The target was 6-carboxy-5,6,7,8-tetrahydropterin synthase, or possibly one domain of it. Its site combined loops bearing basic and aromatic side chains with a largely nonpolar helical surface. The binder was a nanobody, numbered here sequentially rather than by an antibody scheme. All structures and binding outcomes were computational estimates, and none was measured.

Target sequence: MFEIRWERMFDSAHRIYEHEKKCRYLHGHSYRVKVLIRGELEEHGMLVDFGILKSTIHDLLDHKVILYEKDPLVPLLEKAGQKLVVLDRNPTAENLALFIASLIIRNFENVREVEVGVFETPTQSGFVKMTRENFVEVNYKEII

Starting nanobody: EVQLVESGGGLVQAGGSLRLSCVASGITIDGDVLAWYRQPPGNERDWVATIPGGFTFYADSVKGRFTVSRDNAKNTLYLQMNSLEPEDTATYYCWDVDEDIWGQGTLVTVSS

Here is the predicted structure of the unmutated complex.
């Protein structure tokens, strides 16, 4: 298997929606995402085009508000004209890593394995390793 | 008992200003997303403003004229309304979005 490594920053706001917890404020982050991709080369000798990775991951998430679909803030920010990425789960660092891994596996058939780290700070991150065998779908929608 | 109580409504001339307060009791609002809605006579409730922490968001119809703020130490949400227009006439409600608790409303009437 061949391997590529890709790293990018994006700026987003998010919050964790939980009924029984306090401090449910919207927070802004400069996220760093680190991706390791393993698989087979496609016809043109690339594992994955880096420009396509940028559009698939960075351009989807950058300058967006990322929310859980059950969060009551979703309809309010939609009415406010905000650009949203709405996930089927809370946008924790771990779930963002899962989401990005899911996007990569589902969008690139020649990818066998992916490792994703999402850093909220230099020392605080969520991490996942995903293969085609343990693939987890993360459902989402964009509100633009 | 948990409740939100709006105050500061009344009759004001067009171009005037009014400040609404929403005082919470039985809960703390610190850490909660809060919002203002309004219901014009004979119409549905319309979103006005939301304050999900350090961010503020406004309906297009009130941008630049209204300012939402909070004082967590006083357990109070505010709406500063400037350059009032007759179209701003409504009952104004505060909402703790995370707890799903509404106030009973305060009437604002803007006359020509």
């Amino acid at each position: 298997m061949f391997e590529i490594r890709w790293e990018r920053m994006f700026d987003s706001a998010h919050r964790i929606y939980e009924h029984e917890k306090k401090c449910r404020y919207l927070h802004g982050h400069s996220y760093r995402v680190k991706v390791l991709i393993r698989g087979e080369l496609e016809e043109h000798g690339m594992l994955v085009d880096f420009g396509i990775l940028k559009s698939t991951i960075h351009d989807l998430l950058d300058h967006k508000v990322i929310l859980y679909e059950k969060d009551p803030l979703v309809p309010l920010l939609e009415k406010a004209g905000q650009k949203l990425v709405v996930l089927d789960r809370n946008p924790t660092a771990e779930n963002l890593a899962l989401f990005i891994a899911s996007l990569i596996i589902r969008n690139f058939e020649n990818v066998r394995e992916v490792e994703v780290g999402v850093f909220e700070t230099p020392t605080q991150s969520g991490f996942v390793k995903m293969t085609r065998e343990n693939f987890v779908e993360v459902n989402y929608k964009e509100i633009i | 008992e948990v409740q939100l109580v709006e105050s500061g409504g009344g009759l004001v001339q067009a171009g005037g200003s009014l400040r609404l307060s929403c005082v919470a009791s039985g809960i703390t609002i610190d850490g909660d997303v809060l919002a203002w809605y309004r219901q014009p006579p004979g119409n549905e409730r319309d979103w006005v403003a939301t304050i999900p922490g350090g961010f503020t968001f406004y309906a297009d119809s009130v941008k630049g004229r209204f300012t939402v703020s909070r004082d967590n130490a006083k357990n109070t949400l505010y709406l500063q309304m400037n350059s009032l227009e007759p179209e701003d006439t409504a009952t104004y409600y505060c909402w703790d979005v995370d707890e799903d608790i509404w106030g009973q409303g305060t009437l604002v009437t803007v006359s020509s």

The target's loops presented Arg15, Lys22, Arg24, Tyr25, Leu26, Pro72 and Gln82, and its helical surface Leu73, Leu76, Leu77, Lys79 and Ala80. Each mutant was made from the reference, the best design so far, beginning with the starting nanobody. Mutations always name binder residues.

The first mutant was Asp30→Gly/Val33→Ile, in CDR1. Asp30 had hydrogen-bonded to target Tyr25, while Val33 grazed target Arg15, Arg24 and Leu73. The mutant was predicted to bind worse and could not be placed reliably. Glycine may have forfeited the hydrogen bond and loosened the loop, though the bulkier isoleucine could also have contributed.

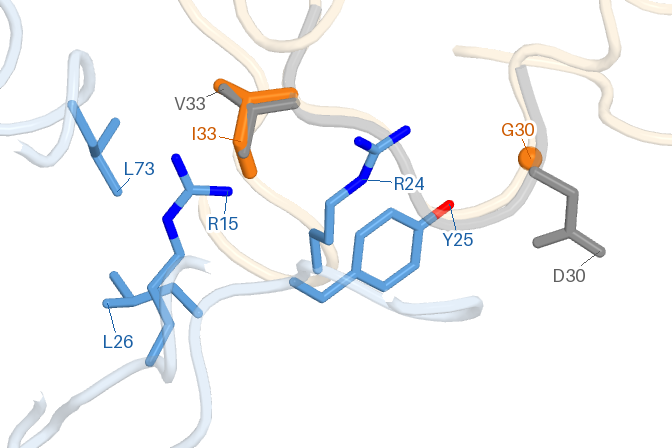
Asp30→Gly/Val33→Ile near target Arg24, Tyr25 and Leu73, with old side chains gray, new ones orange and target residues blue. Here and below, any dashes link polar atoms that lie close in one sampled model; only those that persist from model to model count as bonds in the text.

Pro52→Leu/Phe57→Leu altered CDR2. Pro52 had formed a backbone hydrogen bond with target Leu26 and rested against Leu26 and Leu73; Phe57 had covered target Leu26, Leu77, Ala80 and Gln82. Predicted binding was greatly reduced, with no dependable pose. Proline restrains the backbone, so its removal may have disturbed that hydrogen bond.

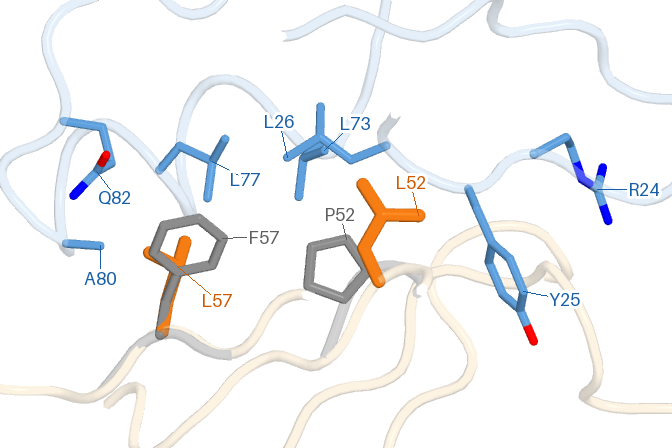
Pro52→Leu/Phe57→Leu, overlaid on the reference pose, with target Leu26, Leu73 and Leu77.

In Gly31→Pro/Asp98→Glu, the glycine had hydrogen-bonded through its backbone to target Arg24 and Tyr25, and the CDR3 aspartate had formed salt bridges with target Arg15 and Arg24. Predicted binding was essentially unchanged, and the reference stayed. Pro31 lay against target Tyr25, while Glu98 paired with target Lys22, hydrogen-bonded to Tyr17 and His19, and touched Pro72. The new contacts apparently offset those lost.

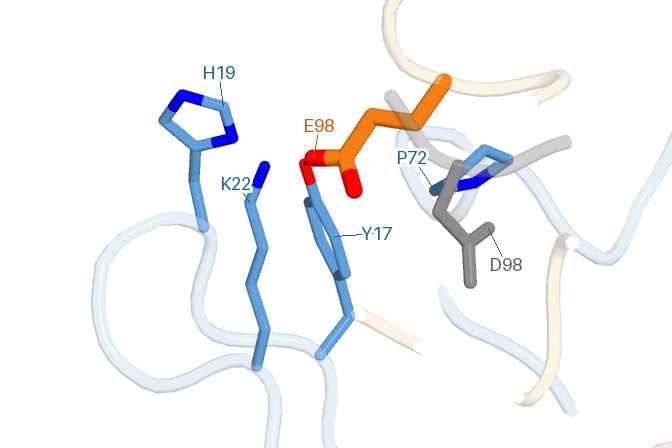
Asp98→Glu, with the old binder overlaid on the new pose, beside target Tyr17, His19, Lys22 and Pro72.

Asp30→Met/Gly53→Lys/Val97→Trp touched every CDR. Asp30 had bonded to target Tyr25, Gly53 had brushed the same ring, and Val97 had sat against target Pro72 and Leu76. The modelled interface deteriorated sharply, leaving no credible pose. Each replacement was larger, so crowding was plausible, and the lysine added positive charge near an already basic loop.

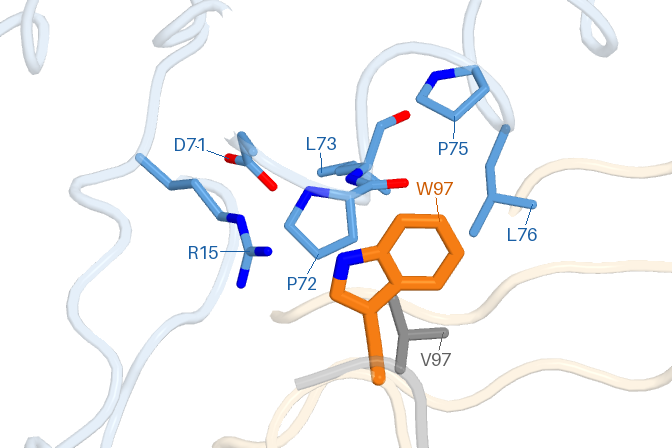
Val97→Trp, overlaid on the reference pose, among target Pro72, Leu73 and Leu76.

Phe55→Gly/Phe57→Val replaced rings that had both contacted target Leu26, with Phe57 extending to the helix. This mutant was predicted to bind much worse, and its position was uncertain. Removing so much nonpolar surface at once probably left Leu26 poorly covered.

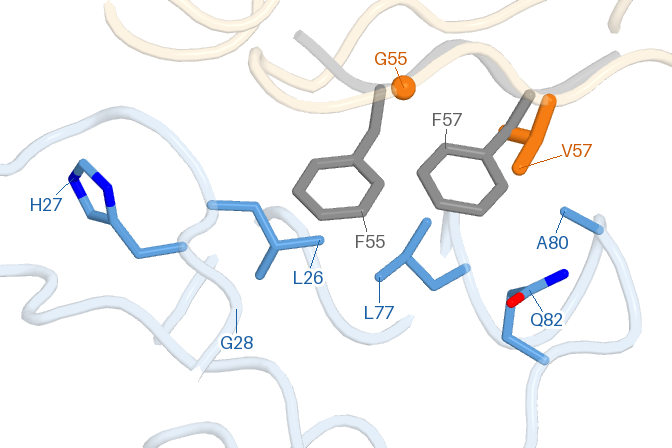
Phe55→Gly/Phe57→Val beside target Leu26, Leu77, Ala80 and Gln82.

Next came Asp32→Glu/Gly53→Ser/Asp98→Ser. Both aspartates had paired with target Arg24, Asp98 also with Arg15, and Gly53 had skirted target Tyr25. The combination was predicted to be very harmful, and no reliable complex emerged. Serine could not replace the charge at position 98, although the other mutations may have shared the blame.

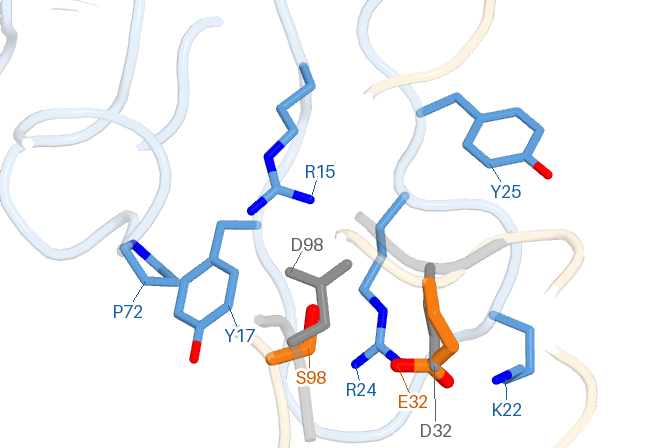
Asp32→Glu/Asp98→Ser, overlaid on the reference pose, near target Arg15, Lys22 and Arg24.

Gly31→Asp/Gly53→Asp put acids where Gly31 had made backbone bonds to target Arg24 and Tyr25 and Gly53 had lightly touched Tyr25. Predicted binding fell steeply, without a trustworthy pose. Acids might seem suited to a basic loop, but these positions may have offered little room or water for a carboxylate.

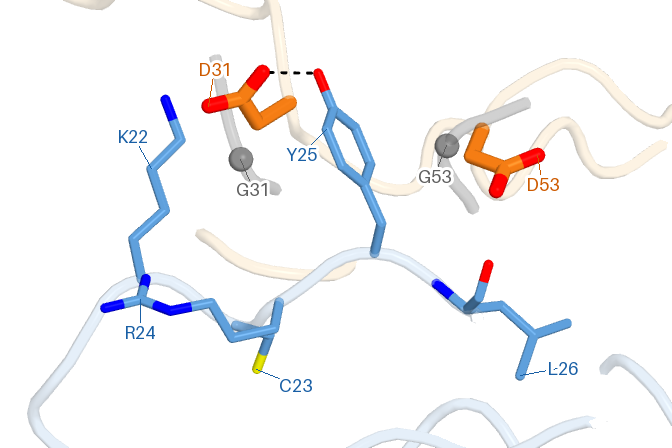
Gly31→Asp/Gly53→Asp along target Lys22, Arg24, Tyr25 and Leu26.

Thr28→Val/Thr50→Lys changed residues with only glancing contacts, Thr28 with target Lys22 and Thr50 with target Leu73 and Leu76. The mutant was predicted to bind far worse and had no convincing placement. A likely cause was the cost of burying lysine's charge against leucines.

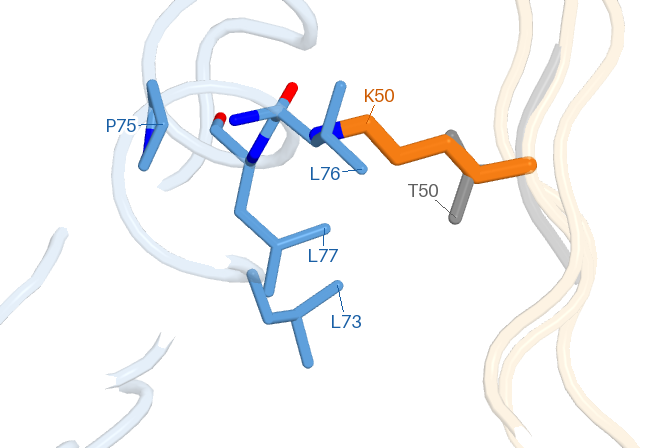
Thr50→Lys, overlaid on the reference pose, facing target Leu73 and Leu76.

In Thr50→Trp/Pro52→Ile/Asp98→Glu, Thr50 had grazed the target's helical leucines, Pro52 had held target Leu26 and Leu73, and Asp98 had bridged target Arg15 and Arg24. The modelled interface deteriorated severely, and the pose was unresolved. Glu98 had been tolerated alongside Pro31, so suspicion fell more on tryptophan's bulk and the missing proline.

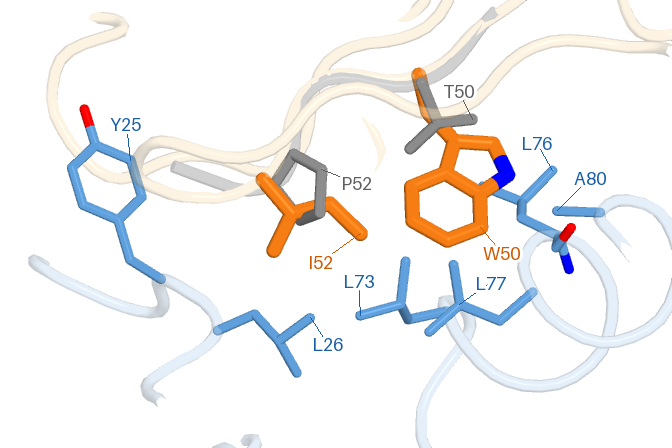
Thr50→Trp/Pro52→Ile, overlaid on the reference pose, near target Leu26, Leu73 and Leu76.

Gly53→Gln/Phe55→Leu altered the glycine beside target Tyr25 and the ring against target Leu26. Predicted binding was much reduced, with no secure pose. Every side chain tried at position 53 had accompanied a large loss, suggesting a tight space or a turn that needed glycine, though none was tested alone.

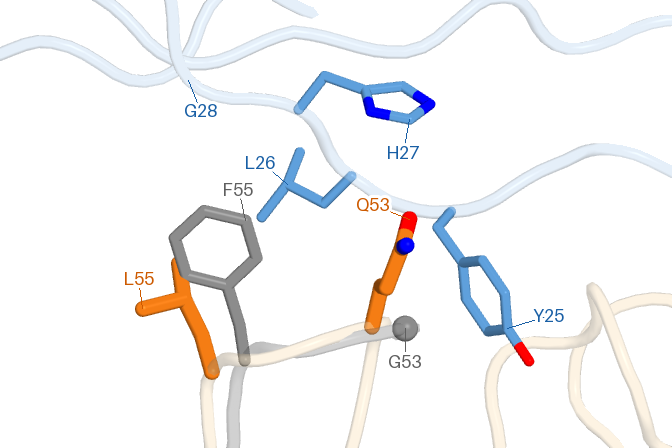
Gly53→Gln/Phe55→Leu beside target Tyr25, Leu26 and His27.

Asp30→His/Thr50→Ile replaced a hydrogen-bond partner of target Tyr25 and a residue just short of packing on target Leu73 and Leu76. This mutant was predicted to bind better and became the reference. His30 kept the hydrogen bond, and Ile50 settled against target Leu76. Framework Asp46 gained a salt bridge to target Lys79, while binder Tyr37 left target Leu76 and binder Phe57 left target Ala80. Isoleucine, branched like threonine but nonpolar, probably suited the leucine surface, although its contribution was not isolated.

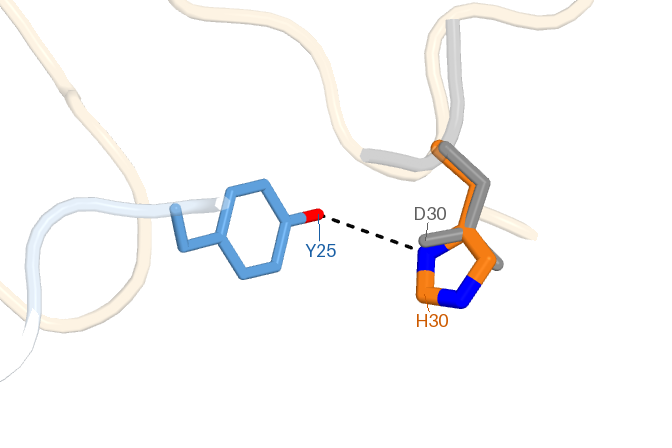
Asp30→His beside target Tyr25.

From this reference came Ile50→Ser/Pro52→Ala/Phe55→Trp. Ile50 had contacted target Leu76, Pro52 target Leu26 and Leu73, and Phe55 target Leu26 and His27. The set was predicted to be strongly harmful and yielded no reliable pose. Serine and alanine probably removed needed packing. Larger and smaller substitutes for Pro52 had now both fared poorly, always alongside other mutations.

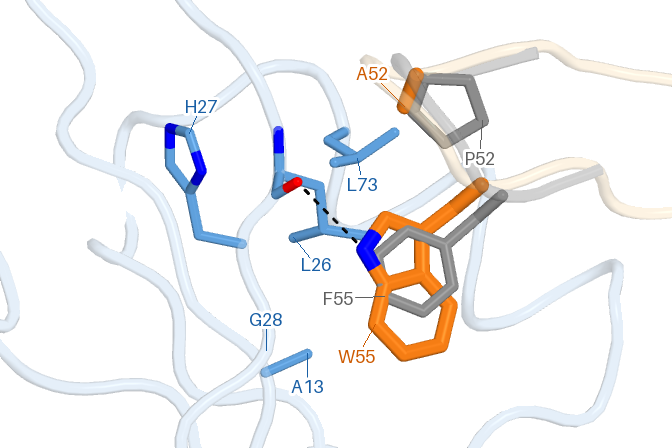
Pro52→Ala/Phe55→Trp near target Leu26, His27 and Leu73.

In Gly31→Val/Phe55→Trp, the backbone of Gly31 had bonded to target Tyr25, and Phe55 had lain against target Leu26 and His27. Predicted binding was reduced. Trp55 retained those partners and Val31 made a backbone bond to target Arg24, but binder His30 now bonded to Tyr25 through its backbone and binder Phe57 moved from target Leu26 to Ala80. The added bulk may have shifted the fit, though the contacts gave no clear explanation.

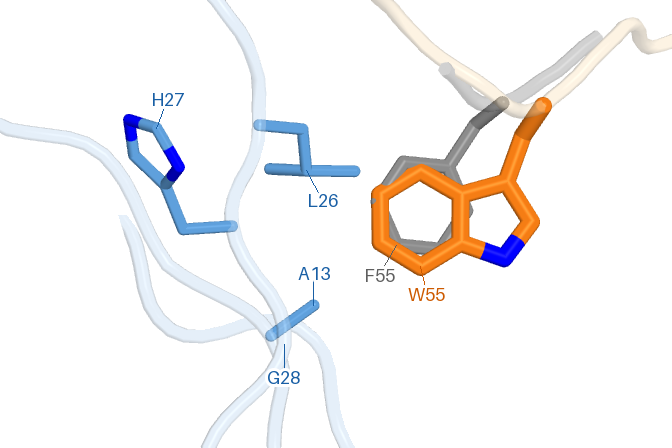
Phe55→Trp beside target Ala13, Leu26 and His27.

Asp32→Asn/Gly54→Leu/Phe57→Leu followed. In the reference, Asp32 had paired with target Lys22, Gly54 had lacked a steady partner, and Phe57 had touched target Leu26, Leu77 and Gln82. The modelled interface improved, and all three mutations were carried forward. Asn32 hydrogen-bonded to target Arg24, Leu54 covered target Tyr25, and Leu57 kept only Gln82. New packing on the tyrosine may have outweighed the losses. Leucine's acceptance at position 57 also suggested that Pro52→Leu had been the problem in the second mutant.

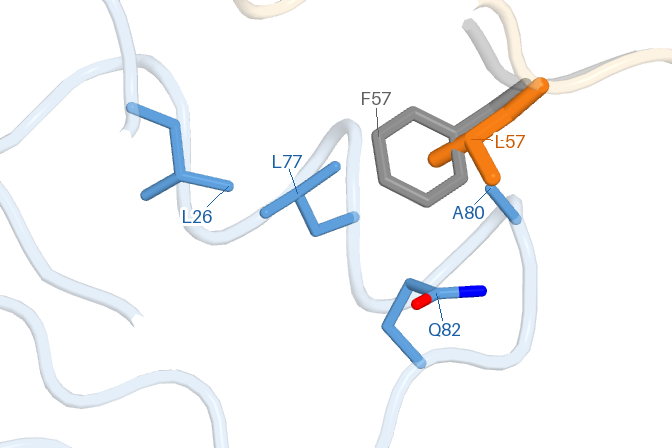
Phe57→Leu near target Leu26, Leu77, Ala80 and Gln82.

Val33→Pro/Val97→Phe exchanged valines that had rested on the target, Val33 on Leu73 and Val97 on Pro72 and Leu76. The pair was predicted to be helpful and entered the reference. Pro33 lay against target Arg24 and Tyr25, and Phe97 spanned target Pro72, Leu73 and Leu76. Proline may have stiffened CDR1, while the phenyl ring plausibly filled a space too small for tryptophan. The predicted gain came despite binder Asp98 approaching the like-charged target Asp71.

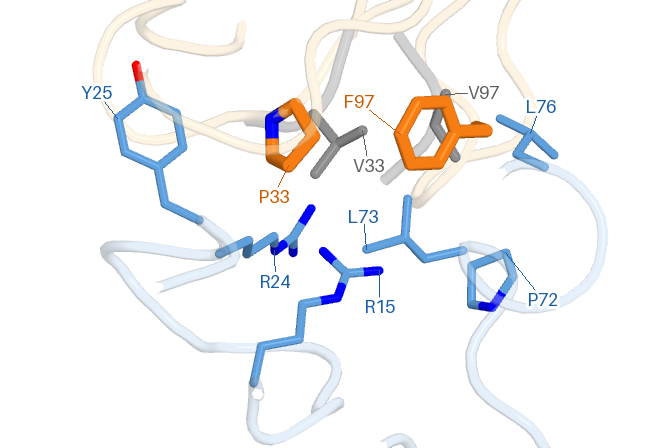
Val33→Pro/Val97→Phe among target Arg24, Tyr25, Pro72, Leu73 and Leu76.

In Leu54→Ile/Asp98→Glu, Leu54 had covered target Tyr25, and Asp98 had paired with target Arg15 while lying against Arg24 and close to Asp71. The mutant was predicted to bind much worse. Both new residues kept the same partners, and binder Pro52 even gained target Leu77, so the contacts did not explain the loss.

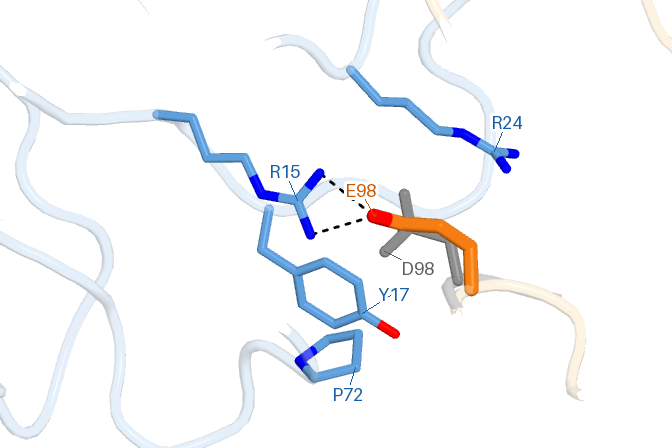
Asp98→Glu near target Arg15, Tyr17 and Arg24.

Gly31→Val/Leu57→Asn/Asp98→Glu changed the backbone partner of target Arg24 and Tyr25, the leucine against target Gln82, and the acid paired with target Arg15. Predicted binding dropped greatly, and the binder could not be positioned with confidence. Val31 and Glu98 had each appeared in poorer mutants, and asparagine removed nonpolar surface, so any of them could have been responsible.

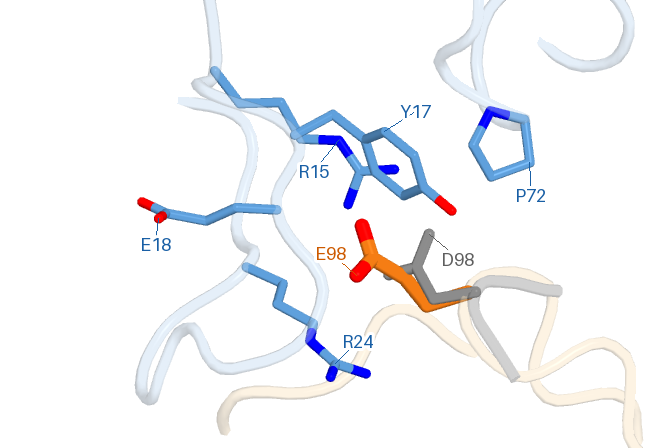
Asp98→Glu, overlaid on the reference pose, near target Arg15, Tyr17 and Arg24.

In Asn32→Tyr/Pro33→Ile/Glu99→Phe, Asn32 had by now only skimmed target Arg24 and Tyr25, Pro33 had pressed against both, and Glu99 had formed a salt bridge with Arg24. The modelled interface deteriorated markedly. Tyr32 made only light contact, Ile33 met target Leu73 instead, and Phe99 found no stable partner. Binder Asp98 also lost target Arg15, and binder Pro52 lost target Leu73. Leaving both arginines without their salt bridges was probably costly.

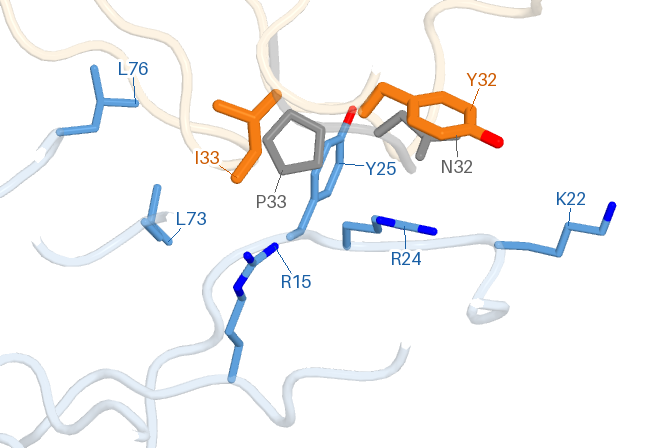
Asn32→Tyr/Pro33→Ile near target Lys22, Arg24, Tyr25 and Leu73.

The best design was therefore the reference carrying Asp30→His/Asp32→Asn/Val33→Pro/Thr50→Ile/Gly54→Leu/Phe57→Leu/Val97→Phe. It was predicted to bind far better than the starting nanobody, with a confidently modelled interface.

Its sequence was: EVQLVESGGGLVQAGGSLRLSCVASGITIHGNPLAWYRQPPGNERDWVAIIPGLFTLYADSVKGRFTVSRDNAKNTLYLQMNSLEPEDTATYYCWDFDEDIWGQGTLVTVSS

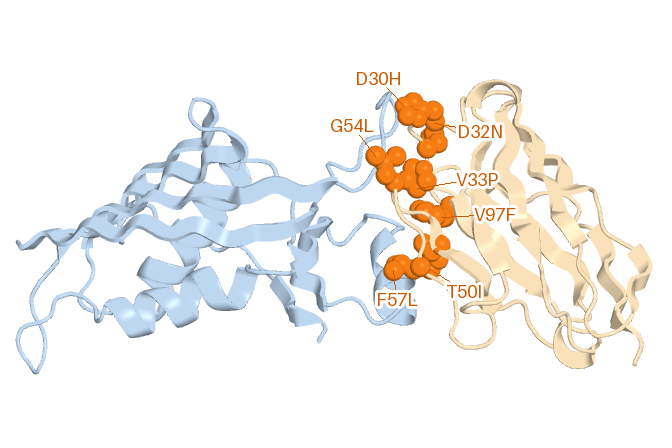
The whole final complex, with the target pale blue, the binder pale orange and side chains that differ from the start as orange spheres.

Because mutations always came in groups, the preferences at single positions remained inferences. Along the target's Arg24–Leu26 loop, the predictions favored backbone hydrogen bonds from binder Gly31 and Pro52, with binder Pro33, Leu54 and framework Arg70 around target Tyr25, and binder Phe55 on target Leu26. Over target Pro72, Leu73 and Leu76 they favored nonpolar side chains of fitting size: binder Ile50 and Phe97, supported by Trp95. Binder Trp47 covered target Lys79 and Ala80, and binder Leu57 met target Gln82. The target's basic residues were matched by binder acids, Asp98 for Arg15, Glu99 for Arg24 and Asp46 for Lys79.

The predictions disfavored mutants that replaced binder Pro52 or Phe55, added a side chain at Gly53, placed lysine or serine at position 50, or put tryptophan at 50 or 97. They also argued against removing the CDR3 acids or, in the improved design, lengthening Asp98 to glutamate. Overall they favored snug nonpolar packing on this target's leucines and tyrosine, bordered by acids facing its basic side chains.